Edits to a nanobody modelled against a Sneathiella glutathione S-transferase

The target is a glutathione S-transferase from Sneathiella, and the sequence used may be a single domain of the protein. The site is made mostly of loops, bordered by helices. All structures and outcomes below are model predictions, and none has been tested experimentally.

Target sequence: MSDTILVIGNKRYSSWSLRGWLAARLSGLDFTEVLVPLYRADTPERLKEVNPKAPPKVPSLLIGDNAIWDTLAICEYLAERFPEAKLWPEDTFTRAHARSVVAEMHSSFAALRDHIPMDLSKHLAYEAQPADVAADIARICEIWRQCRADYSAAGPYLFGQISVADVFFAPVLVRFHSRSIPLDDVCQAYFDTLWALLEFVDWRSAAEKEEWVITDYGPK

The starting binder is a 124-residue nanobody (VHH): QVQLQQSGGGLVQAGGSLRLSCAASGRTPVNIVVGWFRQAPGKEREFVGGISVYFGFTTYADSVRGRFTISRDDAKATVYLQMNSLKPEDTAVYYCATGSFDDGAVTPSEYKIWGQGTQVTVSS

Predicted complex (target, then binder):
């Protein structure tokens, strides 16, 4: 019976909804999901009905008459509200590094985002990617290798313990999985660790049960 | 950079049909939407319908629902607007446009690239 609502889009397709949802789950927040189908002409009106105090975007966190939008803002609210969840690393410079990586994932990789969608219904054979997409993939893998080299003693997630940095890369795992992107041993180990996160397994299981799937369109 | 080339259109009697084409050149992002718009003389441009190209969702304005159909041909990178049961009030310049969605941004203001426009005239 939570008056706290997380407004999300299609679980198969919405990368930002996955990020907000994982952060909320990892924080221990008690919330109700409200799902709005994306990519339709009436999606903005549906979002205004559910979330009148915020832009028509997902995810949005609704608490009473308050709305928090933008996934980074939701993550910072949750980290402040639930400090025991340790959503950011405790060490000052590790936390600063994690915020830098998250900010880069938040604002960059347009070629990857534009070319390889988040689509949990796909697991296609690998094909060579355009140079700009390949460069985005290479930069992401470089971030993963460096963080694993620097923080492996603290645990198996990107900065050791699970954090917002892993939350931000979870949709990238879906993009990579959907096209069977080859990974070296270090990146594959990180991929496997995050892919097995119980909350991420829950999301993927729920996505399989969605009643609407785009099966006649999409890359061949 | 995506460019849009429109074709089709012309003069048709009420009850007739036309098909408009919107062909894209260049690499299209997977999150692209193609929208159809029309503008009658002295009126504001209005949304007719659209398709999320990767996801295949179509949406239609109430005024054209059941009469107009949007489809695509991936091999030709072309989106079509099939207009059936045309009425004189469908007379307008028709535009196709593209925009993109971030996962949470679904507003028409994201239509940045427009075709040149195609006149459709429906005589009574």
């Amino acid at each position: 019976m939570s008056d706290t609502i997380l407004v999300i889009g299609n679980k198969r397709y919405s990368s930002w909804s996955l990020r907000g949802w994982l952060a909320a789950r990892l924080s221990g927040l008690d919330f109700t999901e409200v799902l709005v189908p994306l990519y339709r002409a009436d999606t903005p009106e549906r979002l205004k009905e559910v979330n009148p105090k915020a832009p028509p975007k997902v995810p949005s966190l609704l608490i009473g008459d308050n709305a928090i939008w933008d996934t980074l803002a939701i993550c910072e609210y949750l980290a402040e509200r639930f400090p025991e969840a340790k959503l950011w690393p405790e060490d000052t410079f590790t936390r600063a590094h994690a915020r830098s990586v998250v900010a880069e994932m938040h604002s960059s990789f347009a070629a990857l985002r534009d070319h390889i969608p988040m689509d949990l219904s796909k697991h296609l054979a690998y094909e060579a990617q355009p140079a700009d997409v390949a460069a985005d993939i290479a930069r992401i893998c470089e971030i993963w290798r460096q963080c694993r080299a620097d923080y492996s003693a603290a645990g198996p997630y990107l900065f050791g313990q699970i954090s917002v940095a892993d939350v931000f890369f979870a949709p990238v795992l879906v993009r990579f999985h959907s096209r069977s992107i080859p990974l070296d041993d270090v990146c594959q180990a990180y991929f496997d660790t995050l892919w097995a996160l119980l909350e991420f397994v829950d999301w993927r299981s729920a996505a399989e049960k969605e009643e609407w799937v785009i099966t006649d369109y999409g890359p061949k | 950079q995506v460019q849009l080339q429109q074709s089709g259109g012309g003069l048709v009697q009420a009850g007739g049909s036309l098909r408009l084409s919107c062909a894209a050149s260049g690499r299209t992002p997977v999150n692209i939407v193609v929208g159809w718009f029309r503008q009658a003389p002295g009126k504001e441009r209005e949304f007719v319908g659209g398709i999320s190209v990767y996801f295949g969702f179509t949406t239609y304005a109430d005024s054209v629902r059941g009469r107009f159909t949007i489809s695509r041909d991936d091999a030709k990178a072309t989106v079509y607007l099939q207009m059936n049961s045309l009425k004189p009030e469908d007379t307008a310049v028709y535009y196709c446009a593209t925009g993109s969605f971030d996962d949470g941004a679904v507003t028409p203001s994201e239509y940045k690239i427009w075709g040149q426009g195609t006149q459709v005239t429906v005589s009574s």

Residues are numbered sequentially along each chain, not by an antibody scheme. At the start, CDR1 meets target D114, H115, P117 and D132. CDR2 lies against target Y13, Y39 to A41, P117 and D119, and CDR3 reaches target S14 to W16 and Y39. Each candidate is made by editing the best binder so far, called the parent, and is compared with it.

The first candidate combines F55→Y in CDR2 with V106→I, T107→L and E110→D in CDR3, and it wins on predicted affinity against the starting design. The pose shifts. Y55 keeps the ring against target Y13, trades packing on Y39 for D119, and hydrogen bonds to the M118 backbone, which phenylalanine's side chain cannot do. The larger I106 packs on target Y39 and L107 on P44 and P56, where the old residues made only glancing contact. D110 gains a salt bridge with target K57. The edits share the credit, and this candidate becomes the parent.

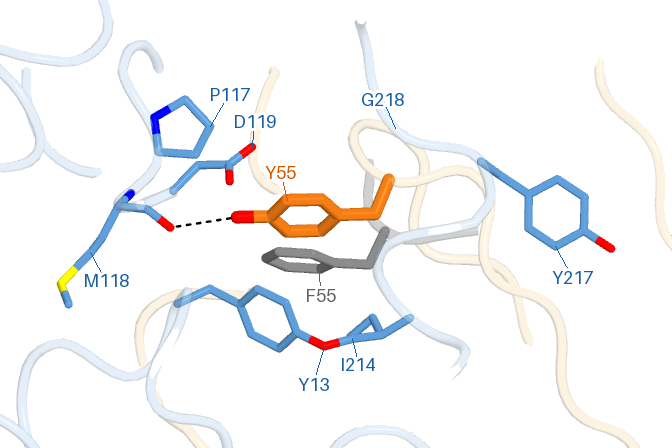
F55→Y near target Y13, M118 and D119, with the old side chain in gray, the new one in orange and target residues in blue. Each close-up shows one of several predicted models, with close polar atoms joined by dashes; only those that persist from model to model count as bonds in the text.

N31→W in CDR1, Y54→F in CDR2, and D102→K and G104→I in CDR3 are together likely a large setback. The model cannot place this variant reliably, so only the old contacts offer clues. N31 hydrogen bonds to the target backbone at R113 and D114, and Y54 to D119. D102 pairs with target R113 and R175, which would be expected to repel a lysine. No single cause is isolated.

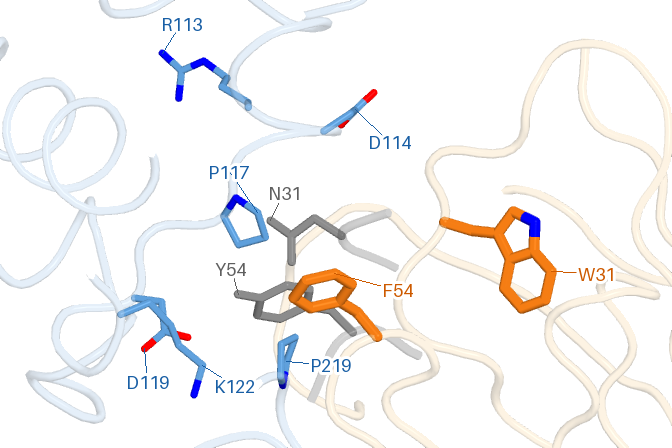
Y54→F and N31→W overlaid on the parent's pose, near target R113, D114, P117 and D119.

Next to the parent, the G99→A variant is predicted to bind about equally well. Neither residue at this CDR3 position keeps steady contact with the target, and the added methyl group appears to be tolerated despite small changes nearby. The parent is kept.

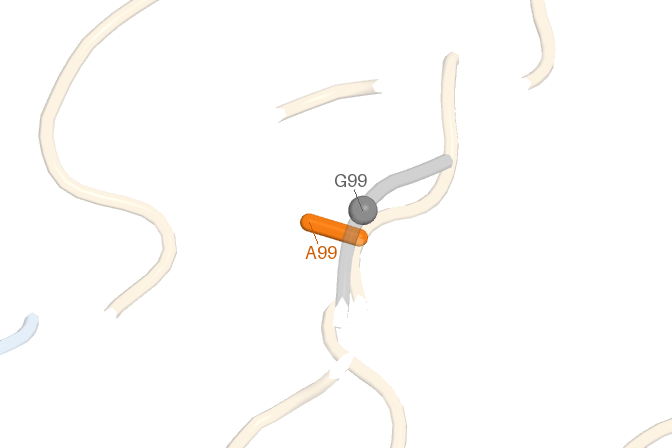
G99→A, with no target residue close enough to be drawn.

Against the parent, the D102→A variant loses on predicted affinity. The aspartate forms salt bridges with target R113 and R175 and hydrogen bonds with S15 and W16, whereas alanine makes no lasting contact. Removing a polar group from this polar patch is a plausible cause, although the result does not show that the charge itself is needed.

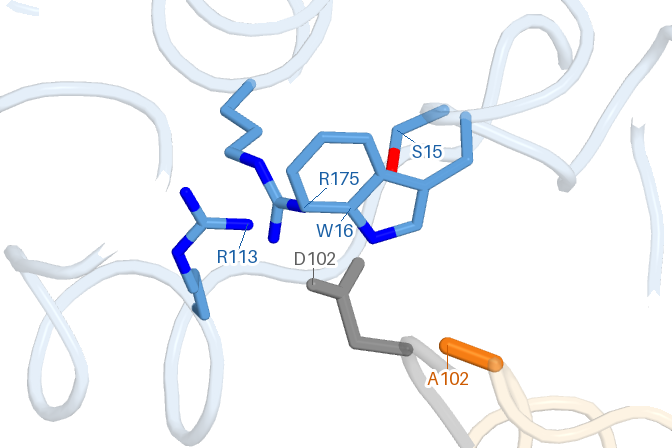
D102→A near target S15, W16, R113 and R175.

V30→K in CDR1, with Y54→S and G56→D in CDR2, is likely a setback. K30 still packs on target H115 but lacks valine's contact with P117 and its backbone hydrogen bond to D114. The short S54 touches target P117 and no longer reaches D119. D56 finds no partner, where glycine only grazed target Y217. Both loops give up contacts, so the blame cannot be assigned from this candidate.

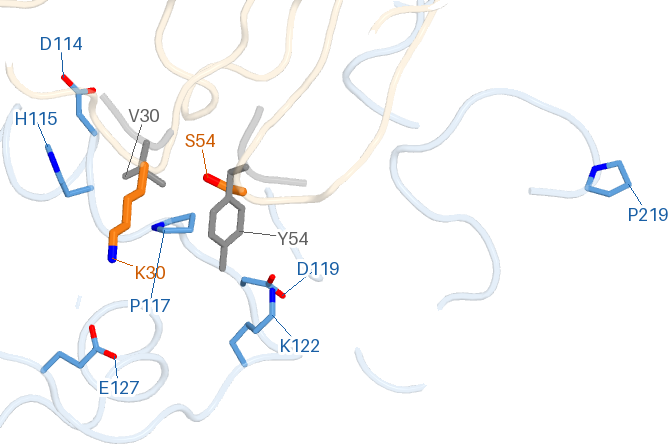
V30→K and Y54→S near target D114, H115, P117 and D119.

The reversion L107→T is predicted to bind worse than the parent. Leucine packs on target P44 and P56, while threonine only brushes P56, and the salt bridge from binder D110 to target K57 also disappears. Proline rings offer a nonpolar surface, which a longer hydrophobic side chain probably covers better. This isolates L107 as a useful part of the first set of edits.

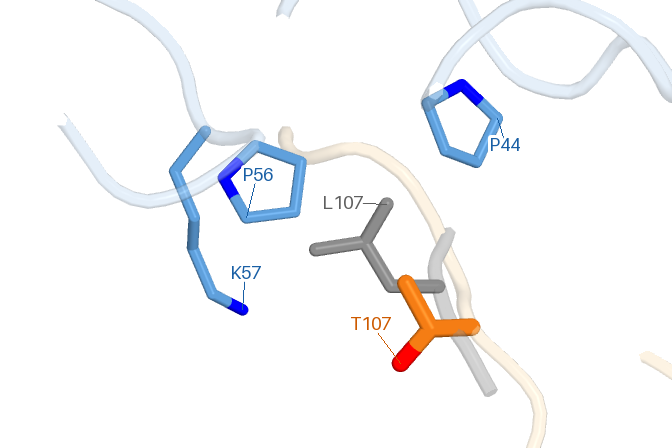
L107→T near target P44, P56 and K57.

The variant with Y54→I in CDR2 and F101→I and I106→F in CDR3 loses on computed affinity. I54 keeps target P117 but gives up D119. I101 retains its contacts with target Y39, yet misses Y13 and I214, which the phenylalanine ring reached. F106 adds packing on target R40 to that on Y39. The two lost aromatic rings may outweigh the one gained.

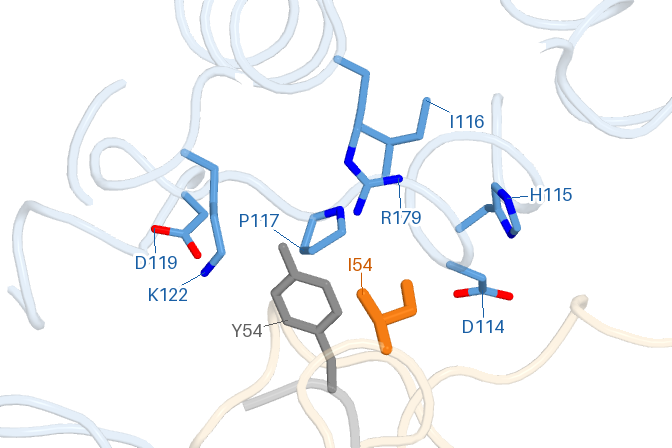
Y54→I near target P117, D119 and K122.

V30→K on its own is likely a wash. Lysine gives up packing on target P117, but keeps H115 and, this time, the backbone hydrogen bond to D114. Binder Y55 takes over the hydrogen bond to target D119 from Y54, losing its own to M118. The earlier triple variant's loss therefore probably involves Y54→S or G56→D. The parent is unchanged.

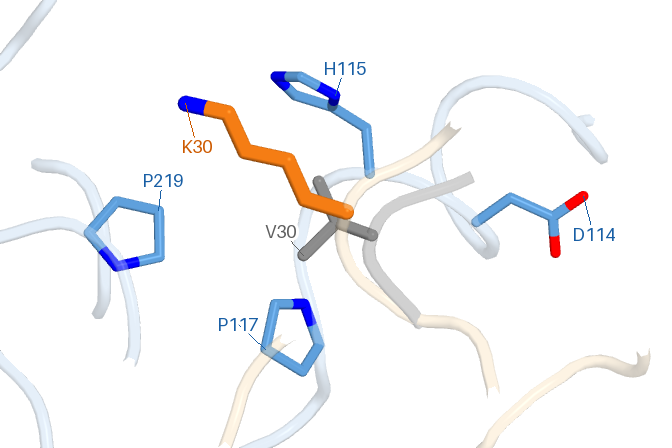
V30→K near target D114, H115 and P117.

Next to the parent, the variant with T28→I in CDR1 and D102→N and G104→H in CDR3 is predicted to bind better. Position 28 only skims target H115 before and after. N102 gives up the aspartate's salt bridges and hydrogen bonds, staying loosely near target W16, R113 and R175. H104 packs on target L38 and V58, replacing glycine's backbone hydrogen bond to Y39. These contacts do not clearly explain the gain, but they show that the charge at 102 is dispensable in this combination. All three edits pass into the new parent.

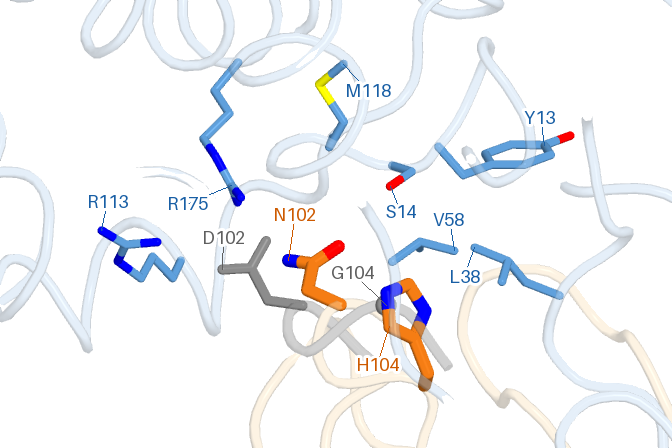
D102→N and G104→H near target L38, V58, R113 and R175.

The candidate with V30→I in CDR1 and S52→Y, Y54→D and F57→R in CDR2 loses heavily on predicted affinity. No dependable binding geometry emerges. In the parent, V30 packs on target H115 and P117, S52 on Y39, and F57 on I214. A tyrosine at 52 may be too bulky, and D54 would put a negative charge beside target D119, but both explanations are conjecture.

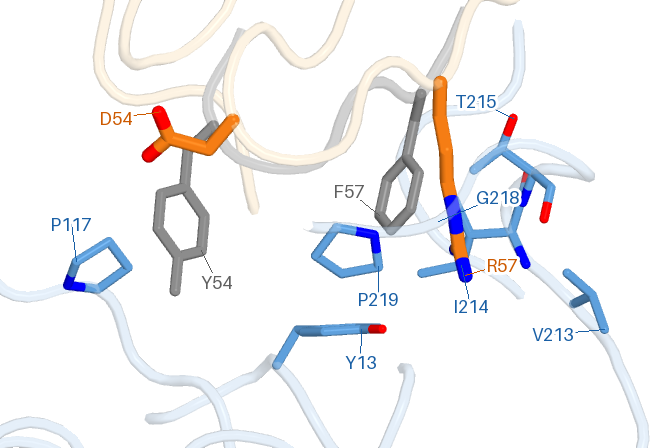
F57→R and Y54→D overlaid on the parent's pose, near target Y13, P117 and I214.

G50→H in CDR2 is likely a major setback. Glycine scarcely meets target Y39, and histidine packs against it, but the pose shifts. Binder F47 and T59 lose their contacts with target A41, and binder F101 leaves target Y13. The glycine probably leaves room for Y39, so that a ring here pushes the partners out of register.

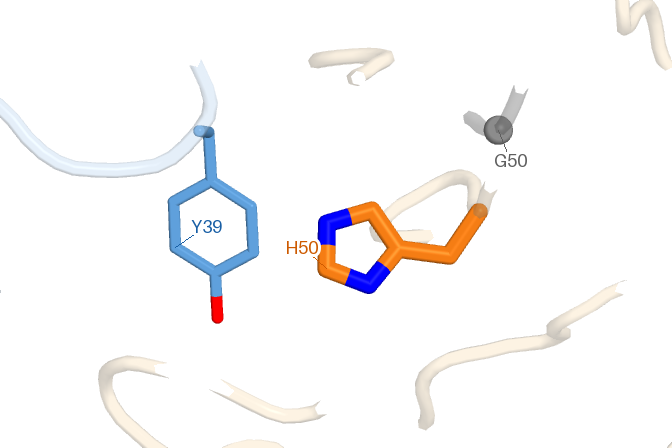
G50→H beside target Y39.

The reversion H104→G is predicted to bind better than the parent. Histidine's packing on target L38 and V58 goes, and glycine just grazes Y39. Elsewhere, binder A105 gains contact with target Y39, binder I106 with target A41, and framework R65 forms a salt bridge with target D216. Glycine's small size and flexibility may let CDR3 settle more closely. The earlier gain thus probably came from T28→I, D102→N or both. This candidate becomes the parent.

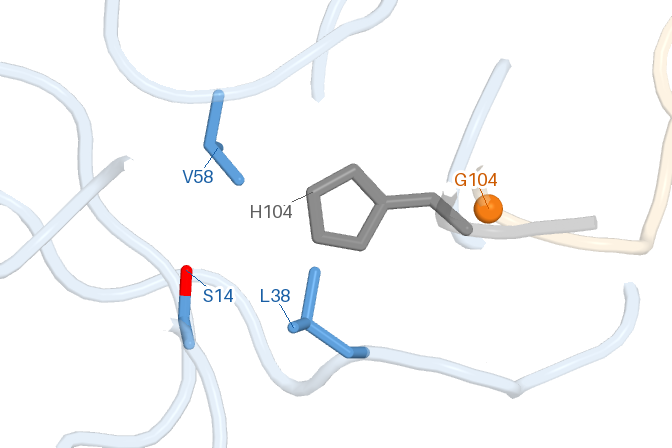
H104→G near target S14, L38 and V58.

Against this parent, the variant with Y55→M and G56→D in CDR2 and S100→K in CDR3 loses on predicted affinity. M55 still packs on target Y13, but loses D119 and the hydrogen bond to the M118 backbone. D56 again has no steady partner. K100 forms a salt bridge with target D114, which serine hardly reached. That new pair apparently cannot offset the loss of the tyrosine, the glycine or both.

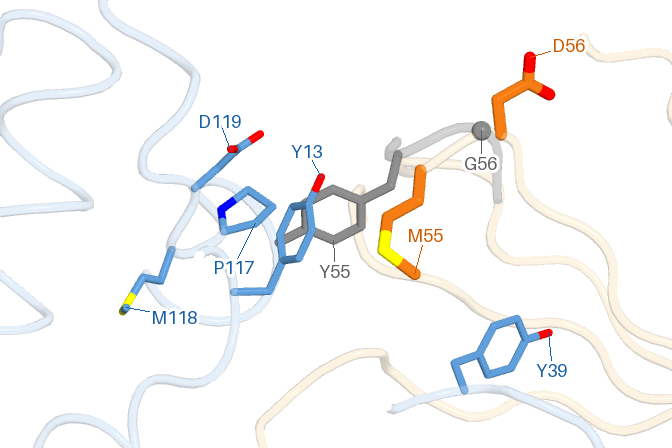
Y55→M and G56→D near target Y13, M118 and D119.

V33→L in CDR1 is likely a setback. Both side chains pack on target Y39, but with leucine the contacts recently gained by binder R65, A105 and I106 disappear, while others form elsewhere. The longer side chain may disturb the fit around Y39, much as histidine seems to at position 50.

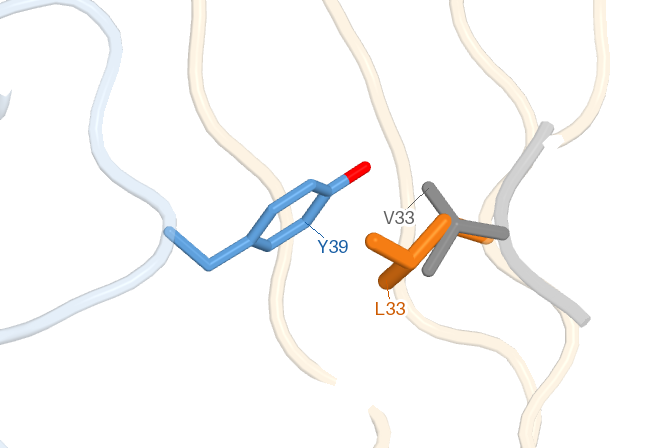
V33→L beside target Y39.

Next to the parent, the variant with V30→S, Y54→I, I106→V and L107→D is predicted to bind far worse. Its placement on the target is too uncertain to read. The edits span all three CDRs and replace side chains that pack on target H115, P117, D119 and the stretch from Y39 to P44. Aspartate at 107, in particular, seems poorly suited to the nonpolar ring of target P44.

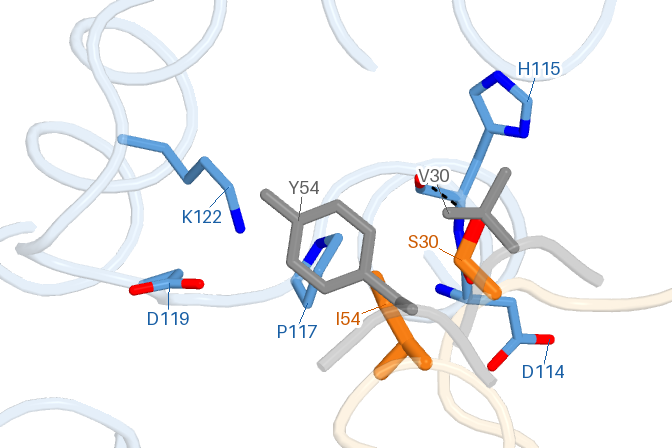
V30→S and Y54→I near target D114, H115, P117 and D119.

The combination of F57→E in CDR2 with N102→K and D110→L in CDR3 loses by a wide margin on computed affinity. Again the model settles on no trustworthy complex. In the parent, F57 packs on target Y13, Y39, I214 and T215, a largely nonpolar surface that would be expected to disfavor glutamate. N102 sits loosely by target R113 and R175, where lysine may be repelled, and D110 is only marginally in contact with target K57.

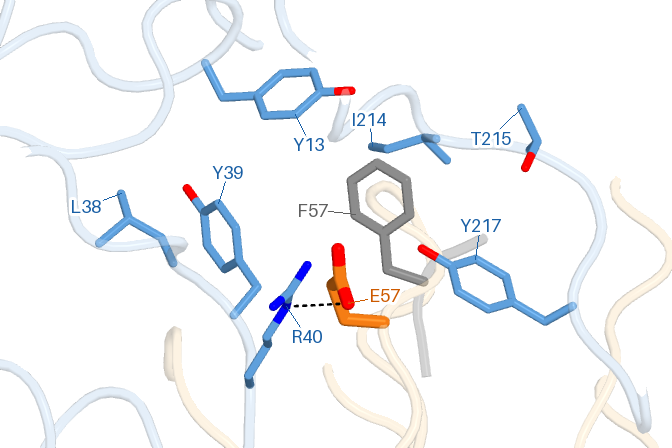
F57→E near target Y13, Y39, I214 and T215.

Y54→I alone is likely a large setback. Tyrosine packs on target P117 and D119 and hydrogen bonds to D119, whereas isoleucine holds no steady contact and the pose shifts. Binder Y55 switches its hydrogen bond from target M118 to D119, and binder F57 loses target Y13. The tyrosine appears to anchor CDR2, which fits the lower predicted affinity of every candidate that replaces it, although the roles of its ring and hydroxyl are not separated.

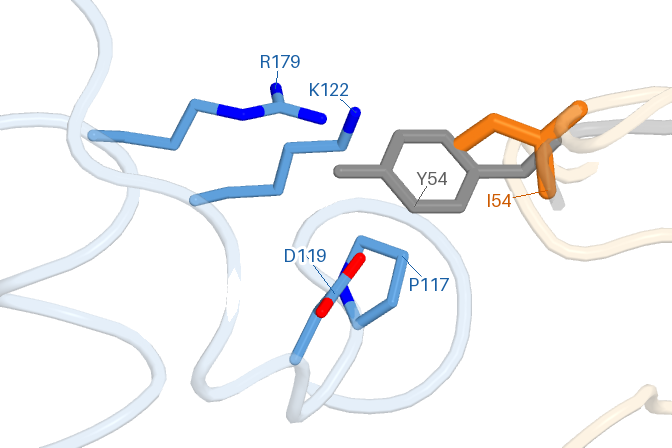
Y54→I near target P117, D119, K122 and R179.

The best design overall is the parent produced by H104→G. It differs from the start by T28→I, F55→Y, D102→N, V106→I, T107→L and E110→D, and is predicted to bind far better, with a confidently modelled interface.

Final sequence: QVQLQQSGGGLVQAGGSLRLSCAASGRIPVNIVVGWFRQAPGKEREFVGGISVYYGFTTYADSVRGRFTISRDDAKATVYLQMNSLKPEDTAVYYCATGSFNDGAILPSDYKIWGQGTQVTVSS

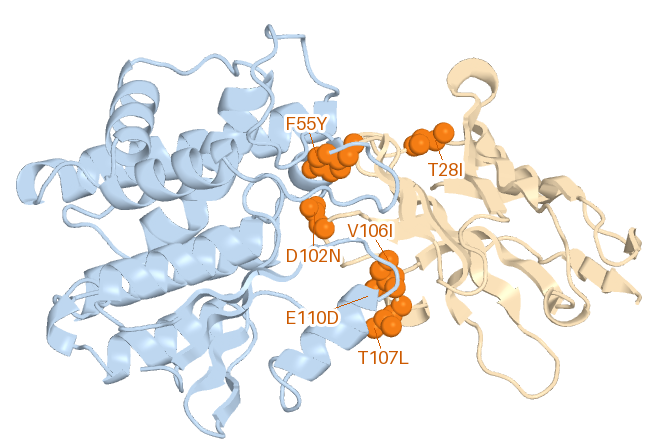
The final complex, with the target in pale blue, the binder in pale orange and the side chains that differ from the start as orange spheres.

For this target, the predictions favor an aromatic CDR2, with Y54 against target P117 and D119, Y55 reaching the M118 backbone, and F57 joining F101 of CDR3 on target Y13, Y39 and I214. Only Y54 among these is tested by a single edit. They also favor hydrophobic side chains at binder positions 106 and 107 along target Y39 to P44, with direct support for leucine at 107. CDR1 holds target D114 through the backbone of V30 and N31, and lysine is tolerated at 30. At 102, near the target's arginines, aspartate fares better than alanine and the best design carries asparagine, while lysine appears only in much weaker combinations.

Around target Y39, the predictions favor keeping binder residues small, with glycine at 50 and 104 and valine at 33. They argue against adding bulk there, even when it creates a new contact, and, less directly, against putting charges in place of the packing residues at 54, 57 and 107.